Side-chain swaps in a nanobody directed at a TonB C-terminal domain-containing protein from Lentisphaerota

Target sequence, possibly a single domain of the protein: MKKYIITFAFLLALSLQAETYKEFLARFIPNKEIALPRAKNPKIRLEKIENEKIENITVIFYKRDGSIEQEITATKATISDLGNGKAELLLFDALIVATDEKGQNRKTTANQMSFKYEYQPVIIH

Starting nanobody (VHH) sequence: QVQLVESGGGLVQTGDSLRLSCAASGRSLSGYNMGWFRQAPGKERELVAAIFSYWEMKYYADFAKGRFTISRDNAKNMLYLRMSSLKPEDTAVYYCAAIGTEKTGIFDRYWDYWGQGTQVTVSS

The two are predicted to dock like this:
């Protein structure tokens, strides 16, 4: 009884352990859909990542019915560690395609878009 | 629901900086995605910058080109747009807008709540 309680509590503590930045980066596998923990949106796909530089990234926001609300693409992006368990994904010269309320596709561009993700929601010193 | 009131517009010269403010009341800004739009005479209303709760996502239009900074202060229930290196083509009415946090649309008709606007005029 006592031994199993200690083992269970240890396993539970391990499951609550926040990931490192390196472990977070390992989620960014080229040509595969990337879905980050604790985030319903967005879904991410990229063609290449090398030294935190990303080539040809797509970021997709889905509606509740599973259709695409917004698709953002950029040929160049970066990801970096901001510290305190946060990372920044930065897209340059992004193209945004979204469906409006009337079902029509509209396009616009953005000079820059930034996304900050808390890969370590509990900060451990 | 949420009421939005812009301030800080005015007449400035090319190269000047200006900070627009948007005071929210009735609801906390933390429950909304927030944005700044602008409309020049004879042109469609266009998104300038936005900040979304998901991933703290920020958007900046092409014409902003590193000159504009969107920020918010949830404690004061304020949204800001700092504009620098202003040009005559930045002359417009600037609007604060809000949508629910479940949406990430960037087109003006997608946004539910609007201020009355503040005029920015940039002279040569």
């Amino acid at each position: 009884m006592k031994k199993y309680i200690i083992t269970f509590a240890f396993l539970l503590a391990l499951s609550l352990q926040a990931e490192t930045y390196k472990e977070f980066l390992a989620r960014f596998i080229p040509n595969k859909e990337i879905a980050l923990p604790r985030a319903k949106n967005p879904k991410i796909r990229l063609e290449k990542i090398e030294n935190e530089k990303i080539e040809n990234i797509t970021v997709i926001f889905y509606k509740r019915d599973g259709s695409i609300e917004q698709e953002i693409t950029a040929t160049k992006a970066t990801i970096s560690d901001l510290g305190n368990g946060k990372a920044e994904l930065l897209l340059f010269d992004a193209l945004i395609v979204a469906t409006d309320e009337k079902g029509q596709n509209r396009k616009t561009t953005a000079n820059q878009m930034s996304f900050k993700y808390e890969y370590q929601p509990v900060i451990i010193h | 629901q949420v009421q939005l009131v812009e301030s800080g517009g005015g007449l400035v010269q090319t190269g000047d900086s200006l900070r627009l403010s948007c005071a929210a009341s009735g609801r906390s800004l933390s429950g909304y995605n927030m944005g700044w739009f602008r409309q020049a005479p004879g042109k469609e209303r266009e998104l300038v910058a936005a900040i979304f709760s998901y991933w703290e996502m920020k958007y900046y239009a092409d014409f902003a080109k590193g000159r504009f900074t969107i920020s918010r202060d949830n404690a004061k229930n304020m949204l800001y747009l700092r504009m620098s290196s202003l040009k005559p083509e930045d002359t417009a009415v600037y609007y604060c807008a809000a949508i629910g946090t479940e949406k990430t649309g960037i087109f003006d008709r997608y946004w539910d709540y609007w201020g009355q606007g503040t005029q920015v005029t940039v002279s040569s």

Residues are numbered sequentially along each chain, not by an antibody scheme, and belong to the nanobody unless marked as the target's. The site lay mainly on target β-strands. Trp55, Lys58 and Tyr60, in and just after CDR2, made backbone hydrogen bonds along the target strand running from Asn111 to Lys116. CDR3 lay against target Phe61, Ile96 and Thr108 and reached two oppositely charged target residues, Asp100 and Arg106. All structures and binding effects described here were computed, and none was measured. Each mutant was built on and compared with the best design so far, called the reference.

(1) Tyr59His/Phe107Gly/Arg109Tyr altered both loops. Tyr59 had rested against target Ile96, Ala110 and Met113 and hydrogen-bonded to the backbone of target Thr109. Phe107 had touched target Ala98, Arg106 and Thr108, and Arg109 had formed a salt bridge with target Asp100. Given these swaps, binding was expected to diminish. The mutant could not be placed reliably on the target. Reduced aromatic packing and the missing charge were both plausible causes.

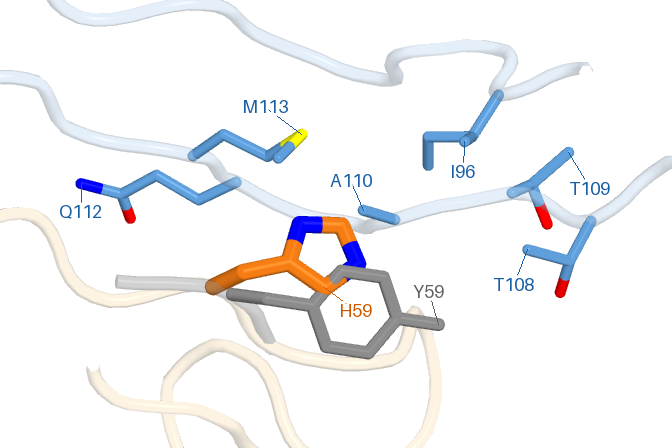
Tyr59His is overlaid on the reference pose near target Ile96, Ala110 and Met113, with the old side chain gray, the new one orange and target residues blue. The close-ups each come from a single predicted structure, whose polar contacts are dashed; the description keeps to bonds found in a majority of the models.

(2) In Trp55Tyr/Glu56Asn/Phe107Gln, the original Trp55 had lain among target Leu36, Pro42, Ile44, Phe115, Lys116 and Tyr117. Glu56 had touched target Lys116, and Phe107 target Ala98, Arg106 and Thr108. The predicted effect on binding was negative. No dependable pose emerged, but the smaller, more polar side chains at 55 and 107 may have covered these surfaces less well.

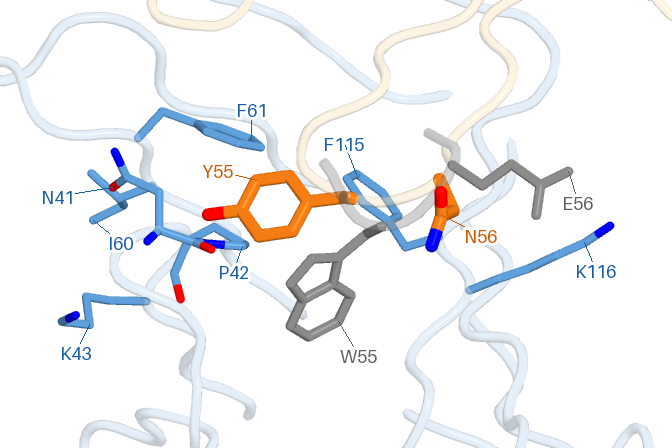
Trp55Tyr and Glu56Asn are overlaid on the reference pose near target Pro42, Phe115 and Lys116.

(3) Arg109Ile replaced a CDR3 arginine that had paired with target Asp100 while lying close to the like charge of target Arg106. Predicted affinity was lower than that of the reference, and the new contacts could not be assigned. A hydrophobic side chain, able to pair with neither charged neighbour, was probably ill suited to this polar spot.

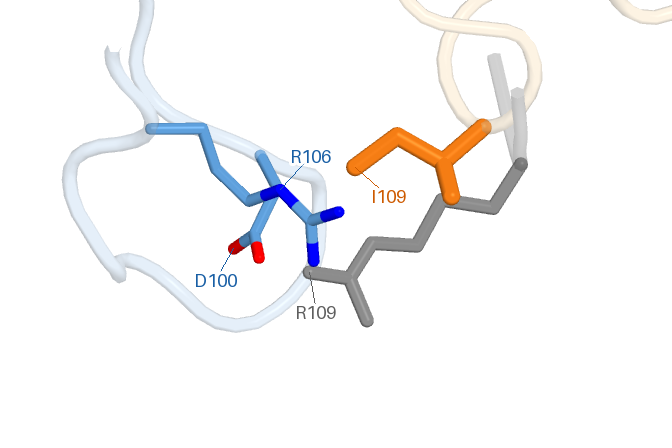
Arg109Ile is shown with target Asp100 and Arg106.

(4) Arg109Glu reversed the charge of the same residue, which had been attracted to target Asp100 and repelled by target Arg106. The computed result was a gain in binding, and this mutant became the reference. Glu109 formed a salt bridge with target Arg106, although it now lay near the like charge of target Asp100. Elsewhere, Tyr110 came to rest on target Asp100, and Trp55 stopped packing against target Lys116. The target's arginine appeared to be the more useful partner for position 109.

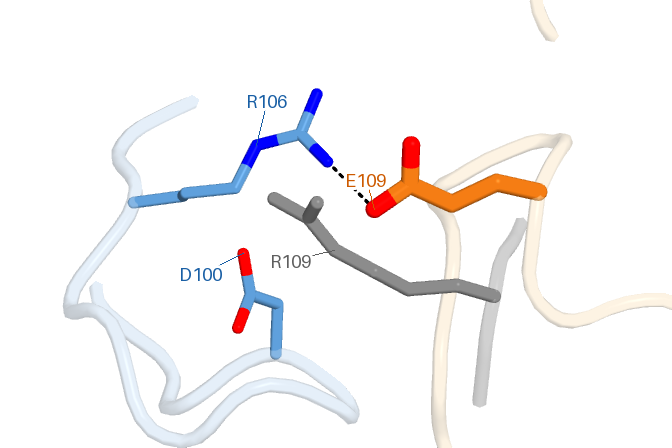
Arg109Glu is shown with target Asp100 and Arg106.

(5) Tyr54Arg/Tyr59Asp/Thr104Gly put charges in place of two CDR2 rings. Tyr54 had touched target Asn41 and Phe61, Tyr59 had engaged target Ile96, Thr109 and Ala110, and Thr104 had only grazed target Glu69 and Gln70. Binding was expected to be greatly diminished. No clear binding mode was obtained; placing charged groups against largely nonpolar surface was a likely cost.

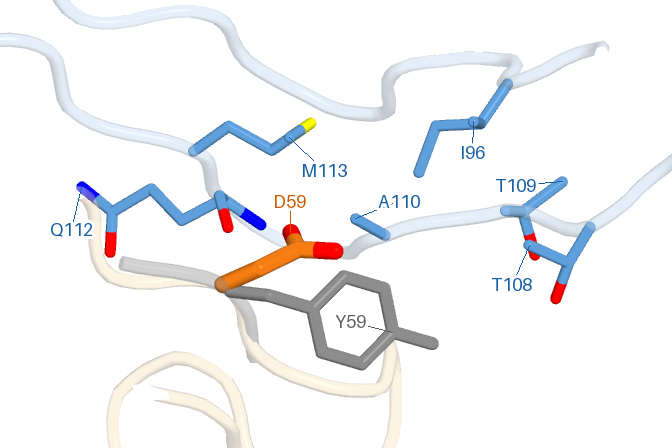
Tyr59Asp is overlaid on the reference pose near target Ile96, Thr109 and Ala110.

(6) Tyr59Arg/Ile106Arg/Tyr110Phe changed two residues that had shared target Ile96, with Tyr59 also reaching target Ala110 and Ile106 target Thr108. Tyr110 had lain on target Asp100 and Glu101 and hydrogen-bonded to the backbone of target Glu101 and Lys102. The modelled effect on binding was strongly negative, and the pose was uncertain. Two arginines probably suited the hydrophobic patch poorly, and phenylalanine lacked the tyrosine's hydrogen-bonding hydroxyl.

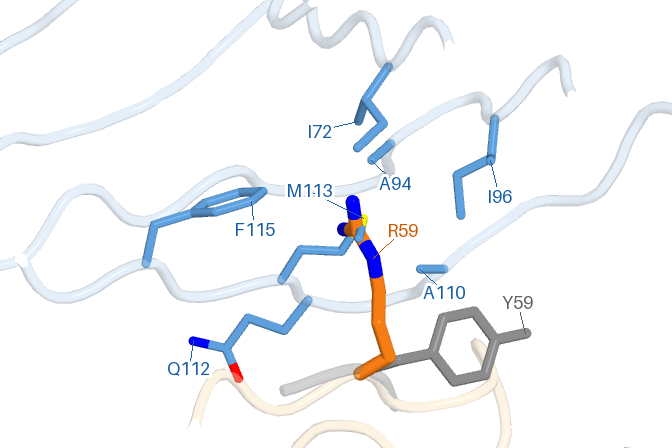
Tyr59Arg is overlaid on the reference pose near target Ile72, Ile96 and Met113.

(7) In Met57Tyr/Lys58His/Ile106Thr, the original Met57 had nestled against target Phe61, Met113 and Phe115. Lys58 had made a backbone hydrogen bond with target Ser114, close to target Lys116, and Ile106 had touched target Ile96 and Thr108. Predicted affinity was far lower than that of the reference, with no trustworthy pose. A rigid tyrosine may not have fitted where flexible methionine did, and threonine offered less nonpolar surface.

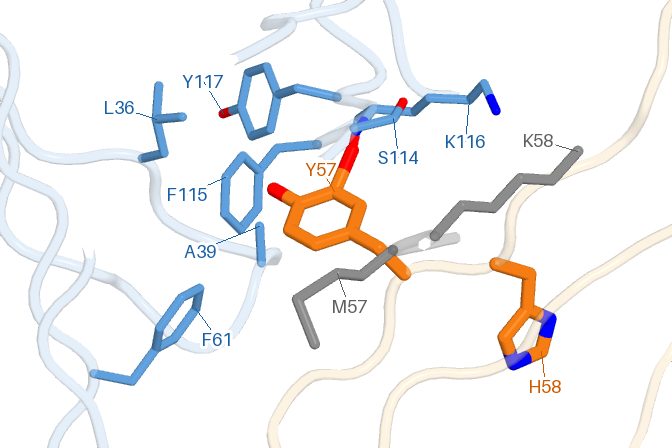
Met57Tyr and Lys58His are shown with target Phe61, Ser114, Phe115 and Lys116.

(8) Met57Asn/Phe107Leu/Glu109Gly replaced the methionine beside target Phe61, Met113 and Phe115, the ring lying on target Arg106 and Thr108, and the glutamate paired with target Arg106. The computed result was a large loss of binding. The new contacts were unresolved, but a polar amide in a hydrophobic cluster and removal of the salt bridge could each have contributed.

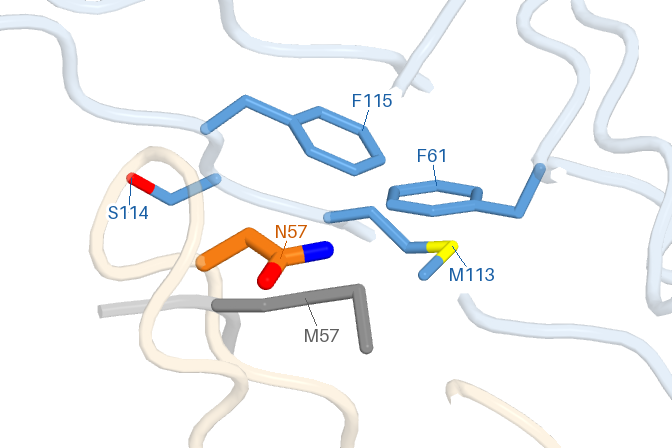
Met57Asn is shown with target Phe61, Met113 and Phe115.

(9) Ser53Arg/Tyr54Leu/Gly105Thr involved one contact residue, Tyr54, which had touched target Asn41 and Phe61. Ser53 and Gly105 had no persistent partner. Given these swaps, binding was expected to improve, and all three were carried into the reference. Leu54 kept the contact with target Phe61, Arg53 and Thr105 made no lasting contact, and Lys103 gained a salt bridge with target Glu101. An indirect effect on loop shape was possible, but the contacts did not reveal which swap helped.

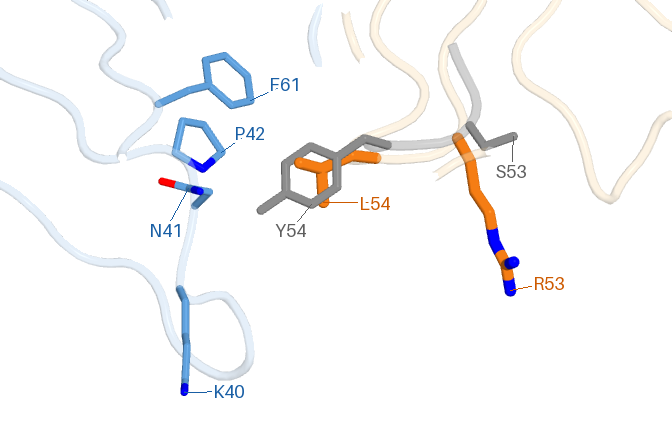
Tyr54Leu and Ser53Arg are shown with target Lys40, Asn41, Pro42 and Phe61.

(10) In Trp55Gly/Lys58Ile/Trp111Phe, the original Trp55 had sat among target Leu36, Pro42, Ile44, Phe115 and Tyr117 and hydrogen-bonded to the backbone of target Asn41. Lys58 had paired through its backbone with target Ser114, and Trp111 had no regular contact. The predicted effect on binding was strongly negative. The mutant could not be positioned with confidence, and removal of the large indole at 55 seemed the likeliest cause, although it was not tested alone.

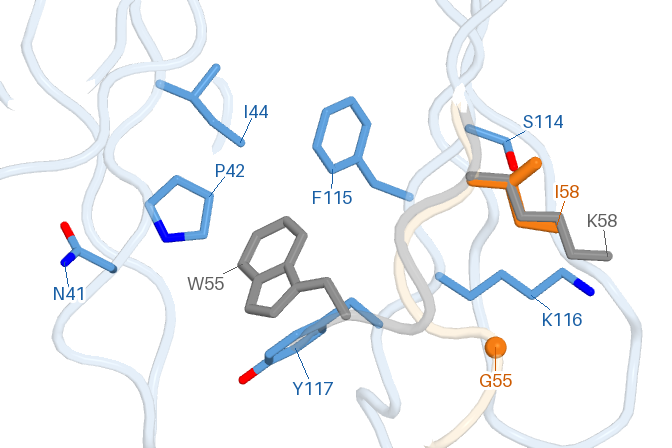
Trp55Gly and Lys58Ile are overlaid on the reference pose near target Pro42, Ile44, Ser114 and Phe115.

(11) Glu56Arg/Thr104Ala/Ile106Val reversed one charge and shortened two side chains. Glu56 had formed a salt bridge with target Lys116, Thr104 had brushed target Glu69 and Gln70, and Ile106 had touched target Thr108. Modelled affinity was far below that of the reference. The pose was undetermined, but Arg56 would probably have been repelled by the target lysine, and valine offered less reach at 106.

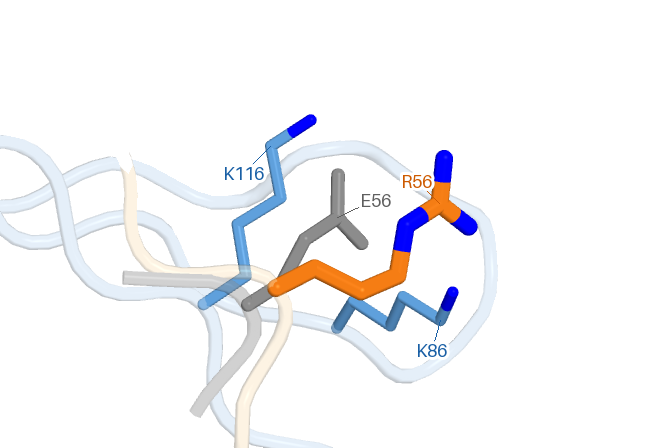
Glu56Arg is overlaid on the reference pose near target Lys86 and Lys116.

(12) Tyr59Arg alone replaced the ring that had covered target Ile96, Ala110 and Met113 and hydrogen-bonded to the backbone of target Thr109. The computed result was a large loss of binding, with no reliable pose. This swap was therefore damaging by itself and may have explained much of mutant 6. The site apparently favored a neutral ring with a polar tip over a flexible, charged chain.

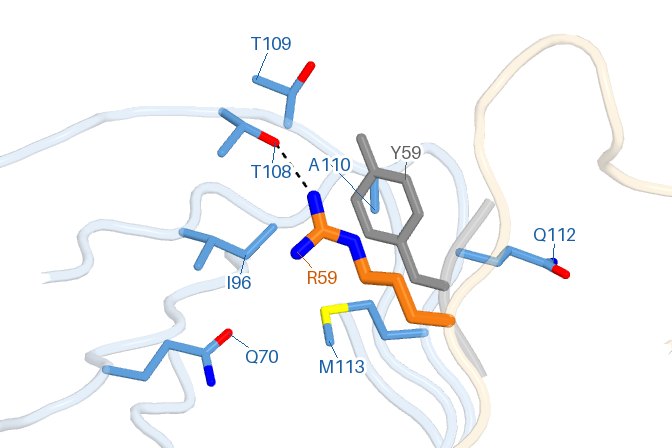
Tyr59Arg is shown with target Ile96, Thr109, Ala110 and Met113.

(13) Glu56Arg/Tyr59His/Phe107Asn changed the salt-bridge partner of target Lys116, the tyrosine on target Ile96, Ala110 and Met113, and the phenylalanine against target Arg106. Binding was expected to be sharply diminished, and no definite arrangement was found. Charge repulsion and reduced packing were plausible causes. Glu56Arg and Tyr59His had each now appeared in two unfavorable mutants, though neither had appeared alone.

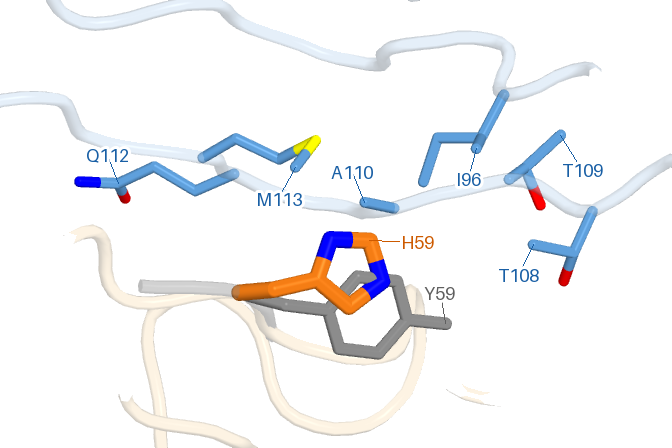
Tyr59His is overlaid on the reference pose near target Ile96, Thr109 and Met113.

(14) Leu29Ser/Lys58Ile/Ile106Phe spanned all three CDRs. Leu29 had no stable contact, Lys58 had bonded through its backbone to target Ser114 while lying near target Lys116, and Ile106 had touched target Thr108. The predicted effect on binding was strongly positive, and this mutant became the reference. Phe106 reached target Ile72, Ile96 and Met113, and Ile58 kept the backbone bond without the like charge. Tyr59, Thr104 and Phe107 gained contacts with target Thr109, Gln70 and Lys107, respectively, whereas target Glu101 lost its salt bridge to Lys103 and its packing with Tyr110. Fuller hydrophobic coverage and relief of repulsion were likely contributors, but their shares could not be separated.

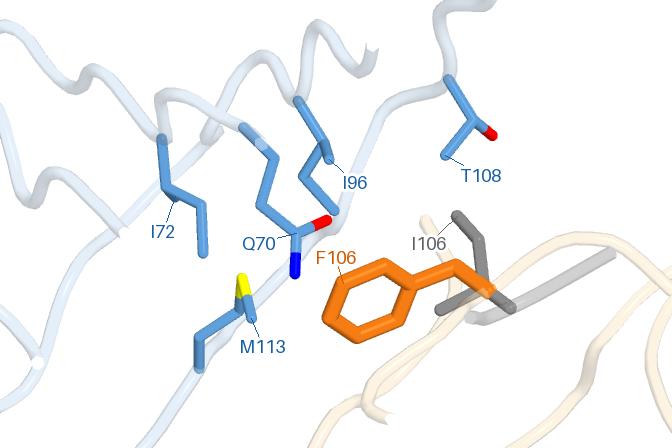
Ile106Phe is shown with target Ile72, Ile96, Thr108 and Met113.

(15) Trp55Gly/Phe107Tyr/Tyr110Gly exchanged three aromatic residues. Trp55 had contacted target Leu36, Ala39, Pro42, Ile44, Phe115 and Tyr117, Phe107 had lain along target Arg106 to Thr108, and Tyr110 had touched and hydrogen-bonded to target Asp100. Predicted affinity was far lower than that of the reference. The nanobody shifted, leaving Gly55 and Gly110 only skimming target Lys116 and Glu101, respectively. Tyr107 touched target Ala98 and Arg106 and bonded to the latter's backbone. Leu54 left target Phe61, Glu56 lost a salt bridge with target Lys86, and Tyr59 stopped packing against target Thr109. Removing two rings probably loosened the wider interface.

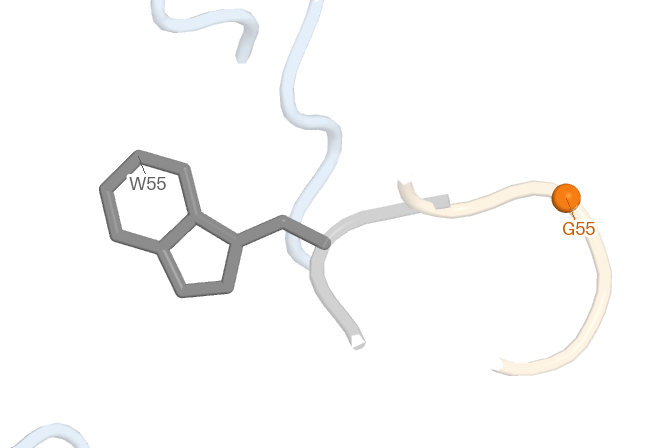
Trp55Gly is shown with the reference nanobody overlaid on the mutant's pose.

(16) Phe106Trp enlarged the ring that had rested on target Ile72, Ile96 and Met113. Computed binding was roughly on a par with the reference, which was retained. Trp106 kept target Ile96 and Met113, gave up target Ile72, and added target Thr108 and Gln70, hydrogen-bonding to the latter. The patch seemed to accept either large aromatic, with the exchanged contacts approximately balancing.

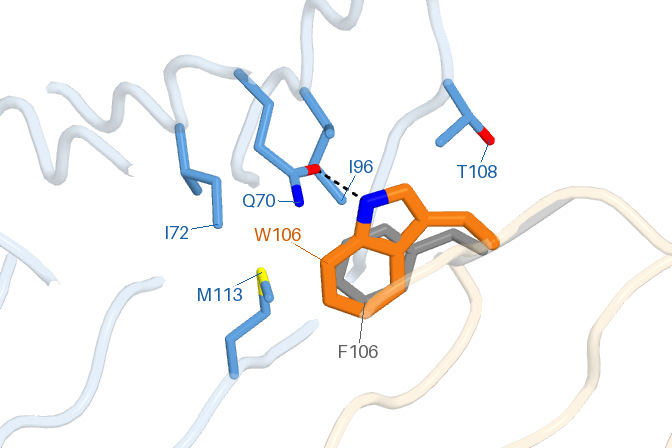
Phe106Trp is shown with target Gln70, Ile72, Ile96, Thr108 and Met113.

(17) In Trp55Gly/Thr104Ile/Thr105Asn, the original Trp55 had occupied the hydrophobic site around target Pro42 and Phe115, Thr104 had bonded through its backbone to target Gln70, and Thr105 had no consistent partner. Given these swaps, binding was expected to diminish. Gly55 scarcely reached target Lys116, Ile104 kept its backbone bond and added target Phe61, and Asn105 grazed target Gln70. Arg53 and Glu56 gained hydrogen bonds to the target backbone, and Phe106 met target Gln70. However, Leu54 left target Phe61, and Glu56 lost its salt bridge with target Lys86 and its packing against target Lys116. The additions apparently did not make up for the missing indole.

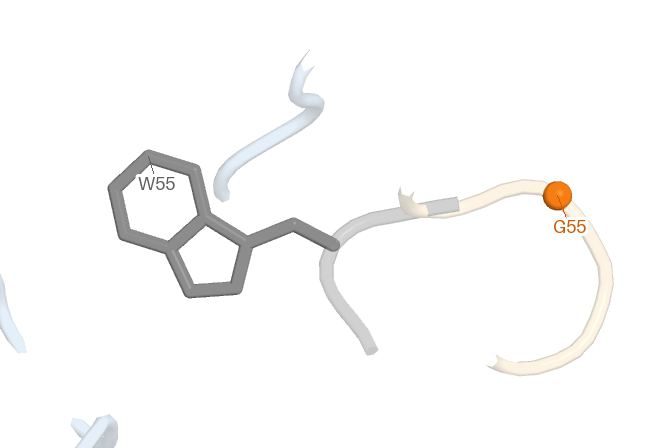
Trp55Gly is shown with the reference nanobody superimposed on the new pose.

The best design overall was mutant 14, which carried Leu29Ser/Ser53Arg/Tyr54Leu/Lys58Ile/Gly105Thr/Ile106Phe/Arg109Glu. It was predicted to bind far better than the starting nanobody, and its interface was modelled with confidence.

Final sequence: QVQLVESGGGLVQTGDSLRLSCAASGRSSSGYNMGWFRQAPGKERELVAAIFRLWEMIYYADFAKGRFTISRDNAKNMLYLRMSSLKPEDTAVYYCAAIGTEKTTFFDEYWDYWGQGTQVTVSS

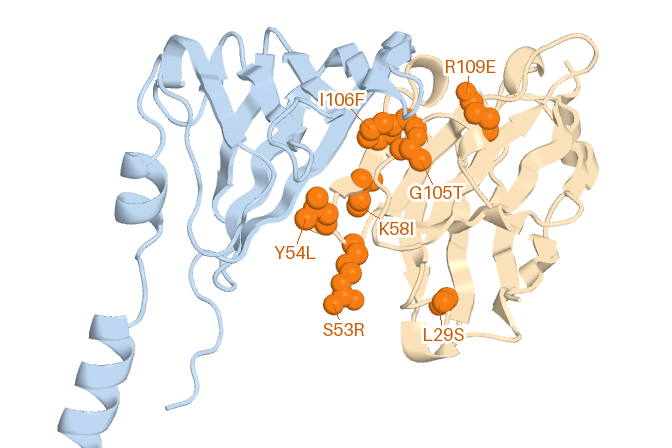
The final complex is shown with the target pale blue, the nanobody pale orange and the side chains that differ from the start as orange spheres.

Taken together, the predictions favored a binder that paired its backbone with the target's Asn111 to Lys116 strand through positions 55, 58 and 60 and covered the adjoining hydrophobic surface. That coverage came from tryptophan at 55, methionine at 57, tyrosine at 59 and a large aromatic at 106, where phenylalanine and tryptophan performed alike. Leucine sufficed at 54, isoleucine preserved the backbone bond at 58, and Phe107 and Tyr110 extended the interface toward target Arg106 and Asp100. Acidic side chains were favored opposite the target's basic residues, with Glu109 facing target Arg106 and Glu56 near target Lys86 and Lys116.

Single swaps argued directly against arginine at 59 and isoleucine at 109. Combined swaps, which were less conclusive, argued against glycine at 55 or 110, a positive charge at 56, tyrosine or asparagine at 57, and small or strongly polar residues at 106 and 107.